The target is a PIN domain ribonuclease of the VapC toxin family, from the TACK group.

Target sequence: MYYLDTSALVKRYVSKPSSDIVDRIFSECYRGISRISFSYWNVAEAAVVFDKYERRLGLSAKRLMRDLLREMRTLARLHRLVVVDVSPKVLRGSVKVVLKHHIYVADALQIASATMARSSIFVTGDRDLAKVAEDEGLKVIYVG

Starting binder: NRYKRLIKDLKDALEYVKKNNKNYKKYPKLSDKLEELLEKIEEKVEELGGSDEEDDEIEELLEKFIDRVEKFLKLLRQ

In silico complex, binder last:
Amino acid sequence: MYYLDTSALVKRYVSKPSSDIVDRIFSECYRGISRISFSYWNVAEAAVVFDKYERRLGLSAKRLMRDLLREMRTLARLHRLVVVDVSPKVLRGSVKVVLKHHIYVADALQIASATMARSSIFVTGDRDLAKVAEDEGLKVIYVG
Amino acid sequence: NRYKRLIKDLKDALEYVKKNNKNYKKYPKLSDKLEELLEKIEEKVEELGGSDEEDDEIEELLEKFIDRVEKFLKLLRQ
Repeated sequence: MYYLDTSALVKRYVSKPSSDIVDRIFSECYRGISRISFSYWNVAEAAVVFDKYERRLGLSAKRLMRDLLREMRTLARLHRLVVVDVSPKVLRGSVKVVLKHHIYVADALQIASATMARSSIFVTGDRDLAKVAEDEGLKVIYVG
Repeated sequence: NRYKRLIKDLKDALEYVKKNNKNYKKYPKLSDKLEELLEKIEEKVEELGGSDEEDDEIEELLEKFIDRVEKFLKLLRQ
């Protein structure tokens, strides 16, 4: 099961370098080969990223968010998606990651959420977070 | 066009149901409806061309298709 951090997730909806890798992961999920996971936190962060693209590039943040939410609902109904709640248990795990790796809590939350979902593969465009994920025992797909 | 990508992904999901559900043939009303809905979606997306505009009829057909696939997946868990 692939966990997508925000940097990887948004590449599904906005064409960027390595979007083809992200699209192949989603294709595997529709084919029933694998599942994906991310947190409700990643959905909130995606809104921030899409708003930035609207302000800088004139893209429709509402349209991009609607596409994300539609695909989330589709994959969940097909049993291809695990969405992790921002729970007290996940937040406690995030604190441990912050104190161990000295990273921002938002990044630590994504590592803790991947562990909660029992994902084995962490997909990220962030090199520093990729190193943390490896140190936490996750395989990494770099999409940066 | 994101509708074209969505069609490809839905075809892949349908192929998975067909290959991995020995009960697919036991439910001809459900299976025939899935094929019919996918054909209608393909036809409407072709009419839309390369536009990224939202289409209410395509959206309604997509919802019906996903409902049917969900029903098959529920039957597989039996």

Every structure and binding outcome here comes from computation, and nothing has been measured.

## Mutant 1: D9L

Problem: Asp9, in the binder's first helix, forms a salt bridge with target Arg12 and rests against Tyr30, close to the like-charged Glu71. Is the D9L mutant predicted to bind less well than the baseline, the best design so far?

Solution: Yes, weaker binding is predicted, and the baseline stays. The mutant cannot be placed reliably on the target. Leucine cannot pair with Arg12, which probably outweighs any relief near Glu71.

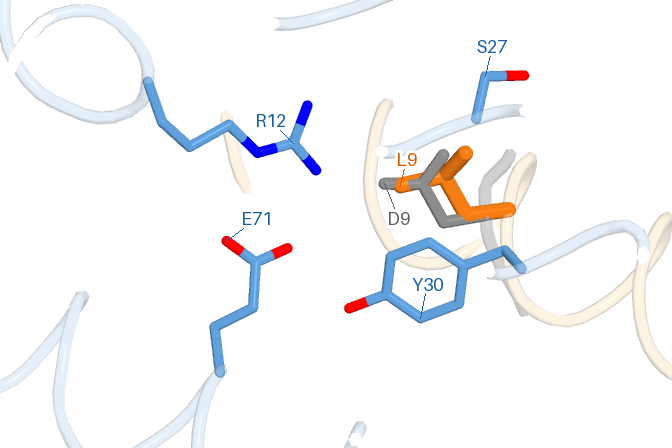
D9L laid onto the baseline's pose near target Arg12, Tyr30 and Glu71, with the old side chain gray, the new one orange and target residues blue. Only one of the repeated predictions is pictured each time, with dashes for its possible hydrogen bonds; the discussion ignores those that don't recur across predictions.

## Mutant 2: R5K

Problem: Binder Arg5, in helix 1, bridges to target Asp23 and hydrogen-bonds to the backbone of Arg12, lying against that residue's positive side chain. Would R5K be worth keeping for predicted binding?

Solution: Yes, predicted binding improves greatly, and this becomes the baseline. Lys5 keeps both bonds and also packs against Asp23, while binder Tyr3 and Leu6 gain contacts with target Arg70 and Tyr30. Lysine's smaller charged tip may reach Asp23 with less repulsion from Arg12.

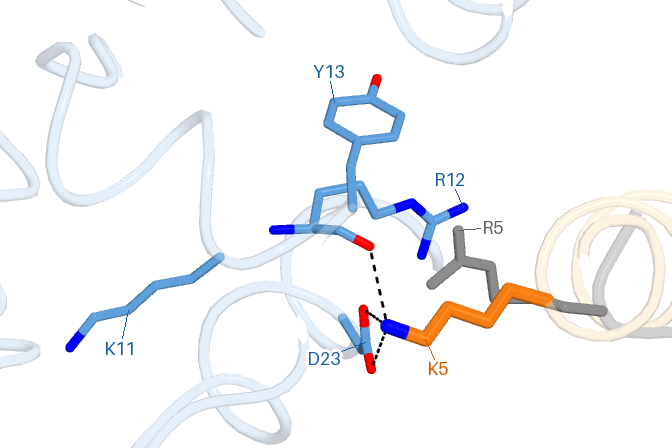
R5K beside target Arg12 and Asp23.

## Mutant 3: E59D and V69A

Problem: In binder helix 3, Glu59 pairs with target Arg70 and Val69 leans on target Leu78. Is predicted binding better after E59D and V69A, or not?

Solution: Better, yes, and both swaps carry forward. Asp59 keeps the salt bridge. Ala69 only grazes Leu78, which binder Ile66 now contacts. Shorter side chains may let the helix settle closer, but neither swap can be credited alone.

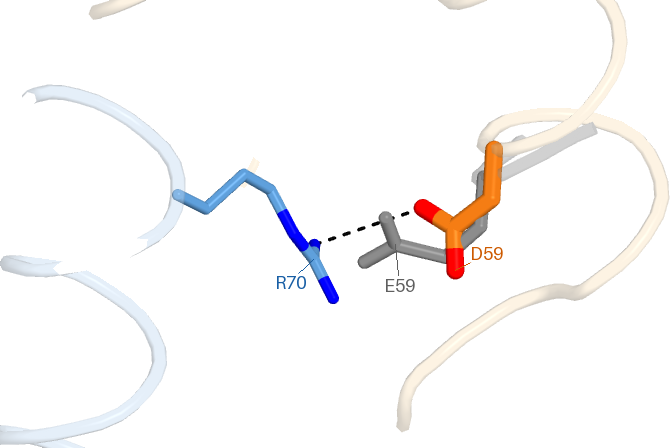
E59D beside target Arg70.

## Mutant 4: E54D and R77M

Problem: Binder Glu54, in a loop, forms a salt bridge with target Arg66. Binder Arg77, late in helix 3, just brushes target His79. Is weaker binding expected with E54D and R77M?

Solution: No, better binding is expected, and both swaps join the baseline. Asp54 still pairs with Arg66, though it lies near target Asp67, and Met77 makes no lasting contact. The contacts explain little; shedding a positive charge may suit this arginine-rich surface.

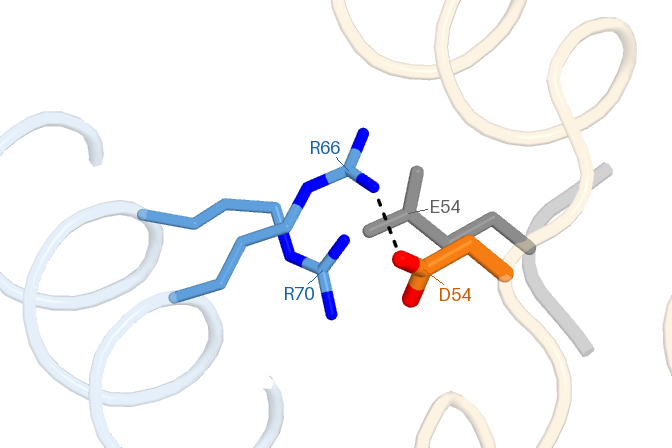
E54D beside target Arg66 and Arg70.

## Mutant 5: L6F

Problem: Leu6, in binder helix 1, packs against target Tyr30. If L6F were adopted, would predicted binding benefit?

Solution: Not especially; it barely changes, so the baseline stands. Phe6 keeps Tyr30 and also reaches target Thr74. There seems to be room for a larger hydrophobic group, but little reward.

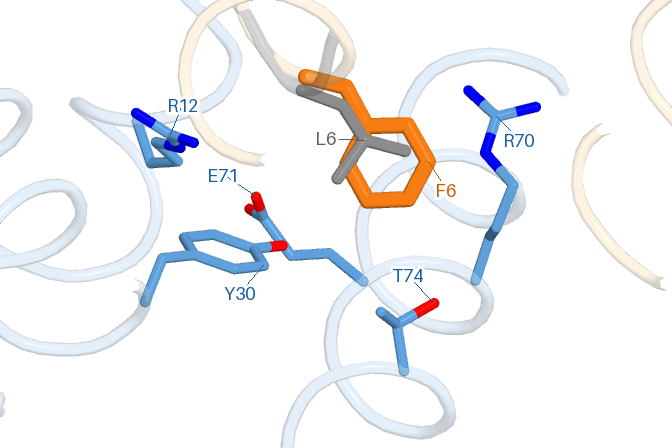
L6F beside target Tyr30 and Thr74.

## Mutant 6: D9N and I66T

Problem: Binder Asp9 pairs with target Arg12 and touches Ser27 and Tyr30. Binder Ile66, in helix 3, lies against target Thr74 and Arg77. Do D9N and I66T improve predicted binding?

Solution: No, it is worse, and both are dropped. Asn9 offers Arg12 a hydrogen bond in place of a salt bridge, and the smaller Thr66 loses Thr74. Either loss could be responsible.

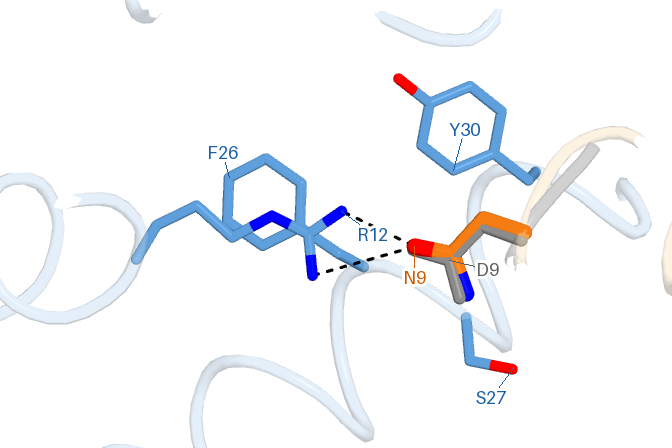
D9N beside target Arg12, Ser27 and Tyr30.

## Mutant 7: Y3L and Y16F

Problem: In binder helix 1, Tyr3 rests on target Arg70, and Tyr16 on target Arg31 and Ile33. Are Y3L and Y16F expected to weaken binding?

Solution: Yes, much weaker binding is expected, so both tyrosines stay. The replacements keep those partners, although binder Arg2 leaves target Arg63 for the backbone of Tyr13. Both swaps remove a hydroxyl, but the contacts do not clearly explain so large a drop.

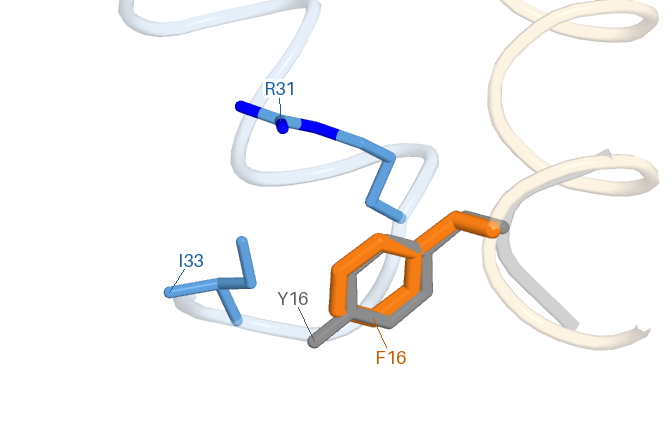
Y16F beside target Arg31 and Ile33.

## Mutant 8: Y16K and E70Y

Problem: Binder Tyr16 contacts target Arg31 and Ile33, while binder Glu70, in helix 3, pairs with target Arg77. Would Y16K and E70Y be worth keeping for predicted binding?

Solution: No, it declines sharply, and neither is kept. No dependable binding pose emerges. Lysine would bring a positive charge toward Arg31, and tyrosine cannot form a salt bridge with Arg77, so both are plausible causes.

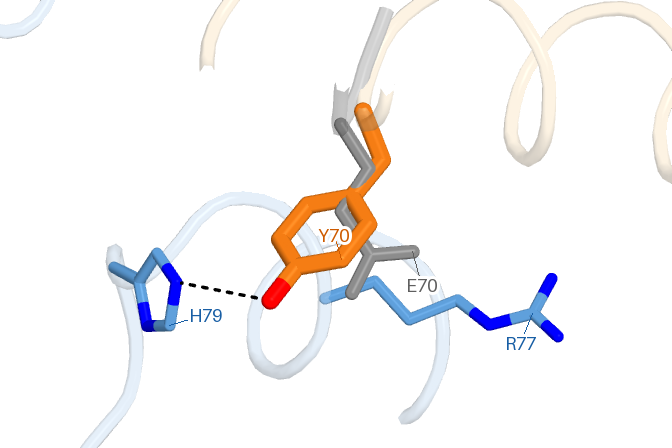
E70Y beside target Arg77 and His79.

## Mutant 9: D9H

Problem: Binder Asp9 sits against target Ser27 and Tyr30, its charge paired with Arg12. Is predicted binding better after D9H, or not?

Solution: It is far worse, and Asp9 stays. His9 hydrogen-bonds to Arg12 and touches target Asp23, Ser27 and Tyr30, but the salt bridge is gone. As with leucine and asparagine, the missing negative charge is the likely problem.

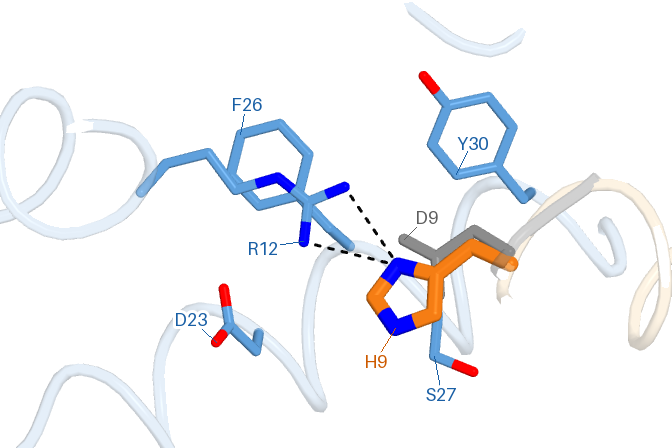
D9H beside target Arg12, Asp23, Ser27 and Tyr30.

## Mutant 10: K5F and I66E

Problem: Binder Lys5 holds target Asp23 and the Arg12 backbone, and binder Ile66 packs against target Thr74 and Arg77. Is weaker binding predicted with K5F and I66E?

Solution: Yes, far weaker binding is predicted, and the baseline stays. Glu66 gains salt bridges to target Arg73 and Arg77 and a hydrogen bond to Thr74. Phe5, however, hardly reaches its partners, and binder Arg2 loses its bridge to target Asp67. The new bonds apparently cannot offset these losses, though Glu66 may carry its own cost.

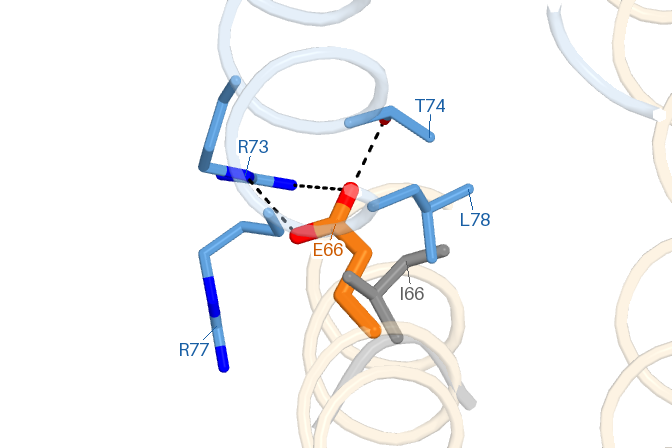
I66E beside target Arg73, Thr74 and Arg77.

## Mutant 11: D59L and D67F

Problem: In binder helix 3, Asp59 pairs with target Arg66 and Arg70, and Asp67 with target Arg77. Would adopting D59L and D67F help predicted binding?

Solution: No, it falls steeply, and both are discarded. Leu59 merely rests on Arg70, and Phe67 scarcely meets Arg77. Although binder Asp54 picks up Arg70, hydrophobic groups seem poor substitutes for acids facing these arginines.

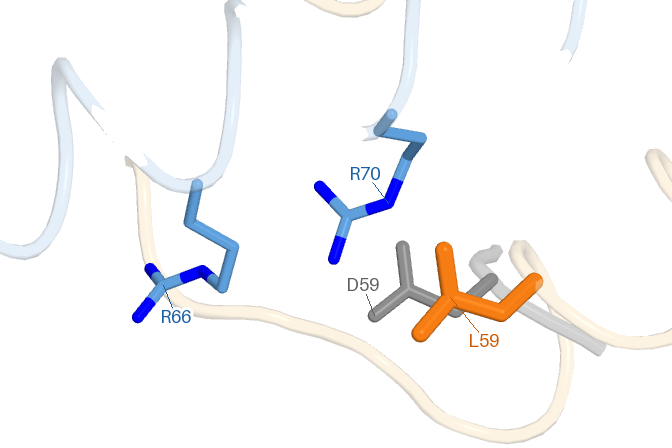
D59L beside target Arg66 and Arg70.

## Mutant 12: L6Q and A13I

Problem: Binder Leu6 and Ala13, both in helix 1, touch target Tyr30, and Ala13 also meets Arg31. Is predicted binding better after L6Q and A13I?

Solution: No, it is much worse, so the baseline holds. Gln6 loses Tyr30 and only grazes target Thr74; Ile13 keeps Tyr30 but loses Arg31. Polarity at position 6, bulk at 13, or both may spoil the fit around the ring.

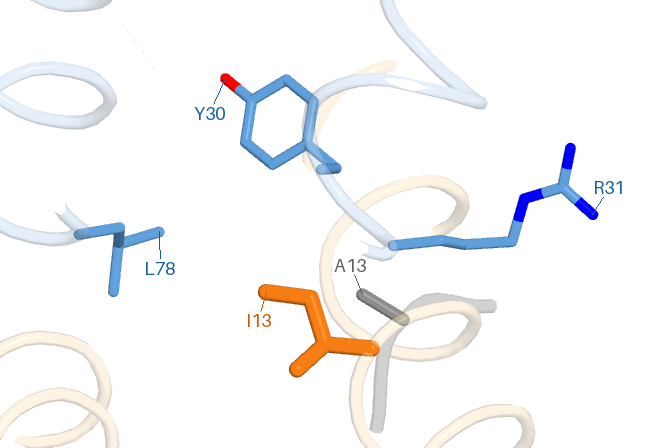
A13I beside target Tyr30 and Arg31.

## Mutant 13: D9N and L10R

Problem: Binder Asp9 pairs with target Arg12, and both it and neighboring Leu10 contact target Tyr30. Is a mutant with D9N and L10R expected to bind less well than the baseline?

Solution: Yes, a large loss is expected, and neither swap is kept. The binder shifts position. Asn9 hydrogen-bonds to target Arg12 and Glu71, while Arg10 leaves Tyr30. Losing an acid and adding a base probably both suit this positive surface poorly.

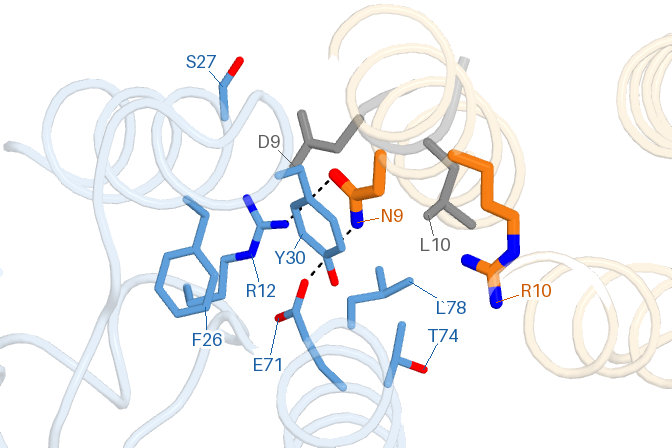
D9N and L10R near target Arg12, Tyr30, Glu71 and Thr74.

## Mutant 14: E53Q and E63R

Problem: Binder Glu53, in the loop, pairs with target Arg63. Binder Glu63, in helix 3, pairs with target Arg73 and Arg77. Are E53Q and E63R worth keeping for predicted binding?

Solution: No, it declines, and both glutamates stay. The new residues lose these salt bridges and hardly touch the target. Neutralizing one acid and reversing the other presumably removes attraction to the arginines.

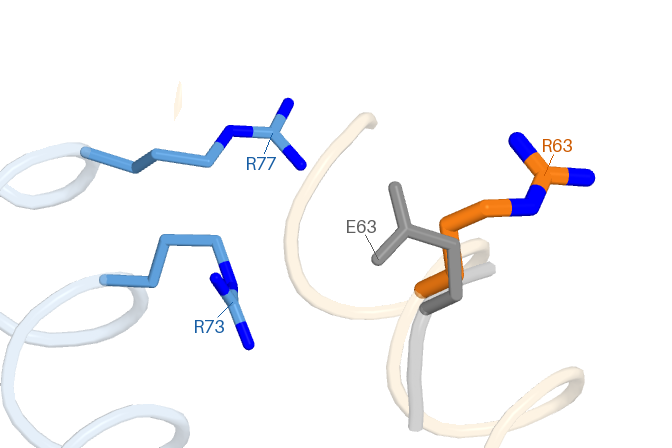
E63R beside target Arg73 and Arg77.

## Mutant 15: Y3F and K5L

Problem: Binder Tyr3 lies on target Arg70, and binder Lys5 bonds to target Asp23 and the Arg12 backbone. Is predicted binding better after Y3F and K5L, or not?

Solution: It is worse, and the baseline remains. Phe3 keeps Arg70, but Leu5 makes neither of lysine's bonds. Binder Arg2 takes them over, giving up its packing against target Arg63 and Asp67. This suggests the site calls for a positive group, though Y3F may also contribute.

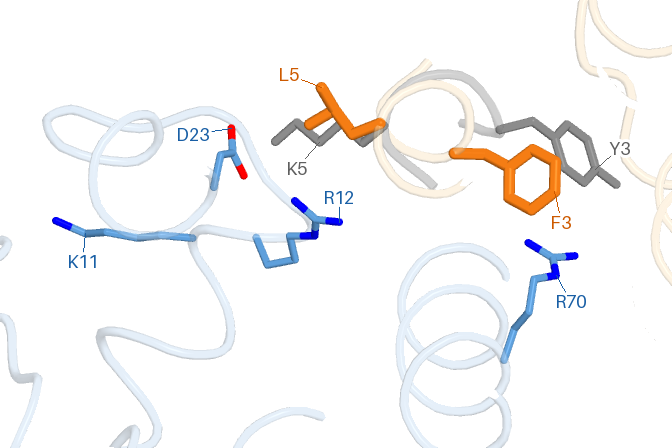
K5L and Y3F near target Arg12, Asp23 and Arg70.

## Mutant 16: K5N and D52Y

Problem: Binder Lys5 engages target Arg12 and Asp23, whereas binder Asp52, in the loop, only skims target Arg63. Is weaker binding expected with K5N and D52Y?

Solution: Yes, far weaker binding is expected, and both are dropped. Tyr52 makes a backbone hydrogen bond to Arg63, but binder Glu53 loses its salt bridge there. Asn5 barely reaches its partners, probably being too short and lacking charge. The two effects cannot be separated.

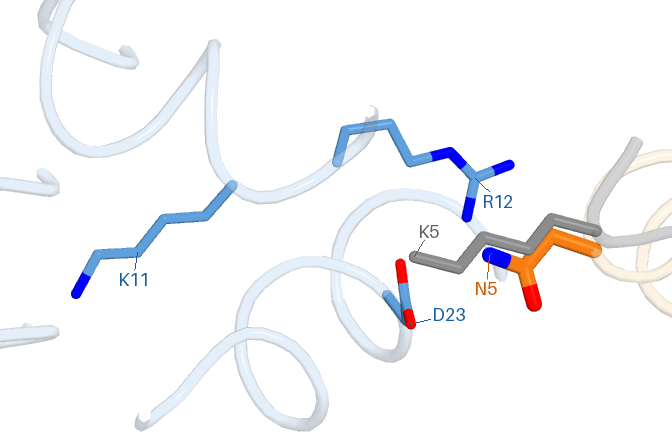
K5N beside target Arg12 and Asp23.

## Mutant 17: L6A

Problem: Binder Leu6 provides a hydrophobic contact with target Tyr30. Would L6A be worth keeping for predicted binding?

Solution: No, it declines, so leucine stays. Ala6 has no steady target contact, and binder Tyr3 slips off target Arg70. Since phenylalanine is tolerated, this position seems to need a hydrophobic group long enough to reach Tyr30.

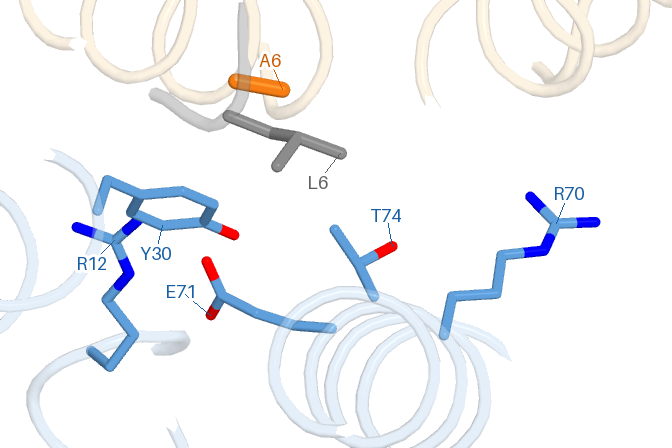
L6A beside target Tyr30, Arg70 and Thr74.

## Mutant 18: Y16S and E70Q

Problem: Binder Tyr16 spans target Arg31 and Ile33, and binder Glu70 pairs with target Arg77. Is predicted binding better after Y16S and E70Q?

Solution: No, it is far worse, and neither is adopted. Ser16 keeps Arg31 but loses Ile33, while Gln70 touches Arg77 without a salt bridge. The lost ring, the lost charge or both could account for it.

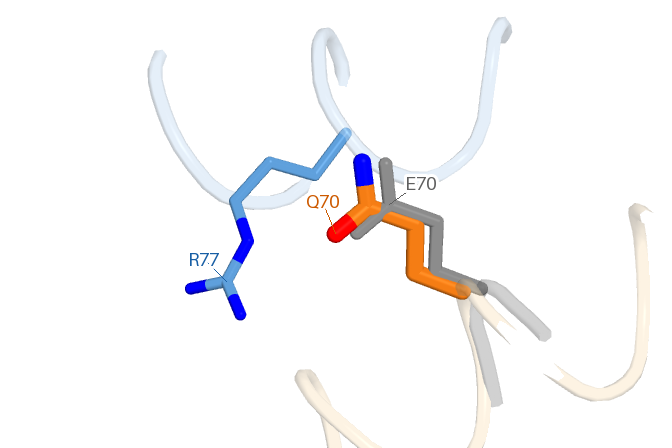
E70Q beside target Arg77.

## What the predictions favor

The best design is mutant 4, carrying R5K, E54D, E59D, V69A and R77M. It is predicted to bind far better than the starting binder, with a confidently modelled interface.

Final binder: NRYKKLIKDLKDALEYVKKNNKNYKKYPKLSDKLEELLEKIEEKVEELGGSDEDDDEIDELLEKFIDRAEKFLKLLMQ

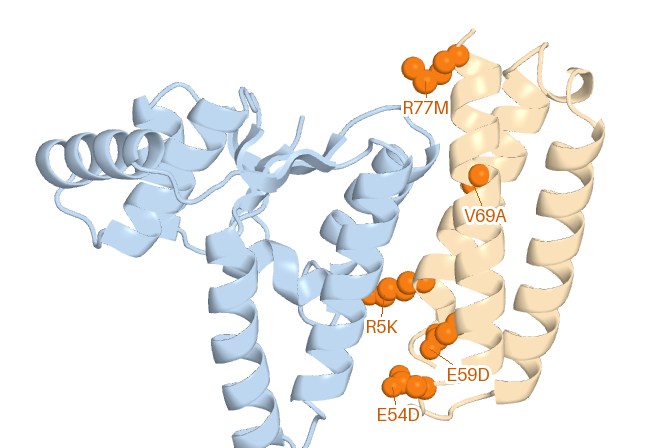
The final complex, with the target pale blue, the binder pale orange and side chains that differ from the start as orange spheres.

Against this arginine-rich target, the predictions favor acids along the binder's loop and third helix. Binder Glu53, Asp54 and Asp59 meet target Arg63, Arg66 and Arg70, while binder Glu63, Asp67 and Glu70 gather around target Arg73 and Arg77. Binder Ile66 and Leu73 add packing against target Thr74 and Leu78, respectively. Much of this evidence comes from paired swaps, so individual contributions remain uncertain.

Single swaps give clearer guidance for helix 1. Position 5 favors lysine over arginine for reaching target Asp23 and the Arg12 backbone. Position 9 favors aspartate opposite target Arg12, and position 6 needs a sizeable hydrophobic side chain, leucine or phenylalanine, against target Tyr30. With less certainty, the predictions support keeping binder Leu10 and a small Ala13 beside that ring, and tyrosines at 3 and 16.

They argue against neutralizing or reversing the paired acids, putting an uncharged residue at position 5, or making position 6 small or polar. Extra contacts alone are no assurance of better predicted binding when an established charge pair is lost.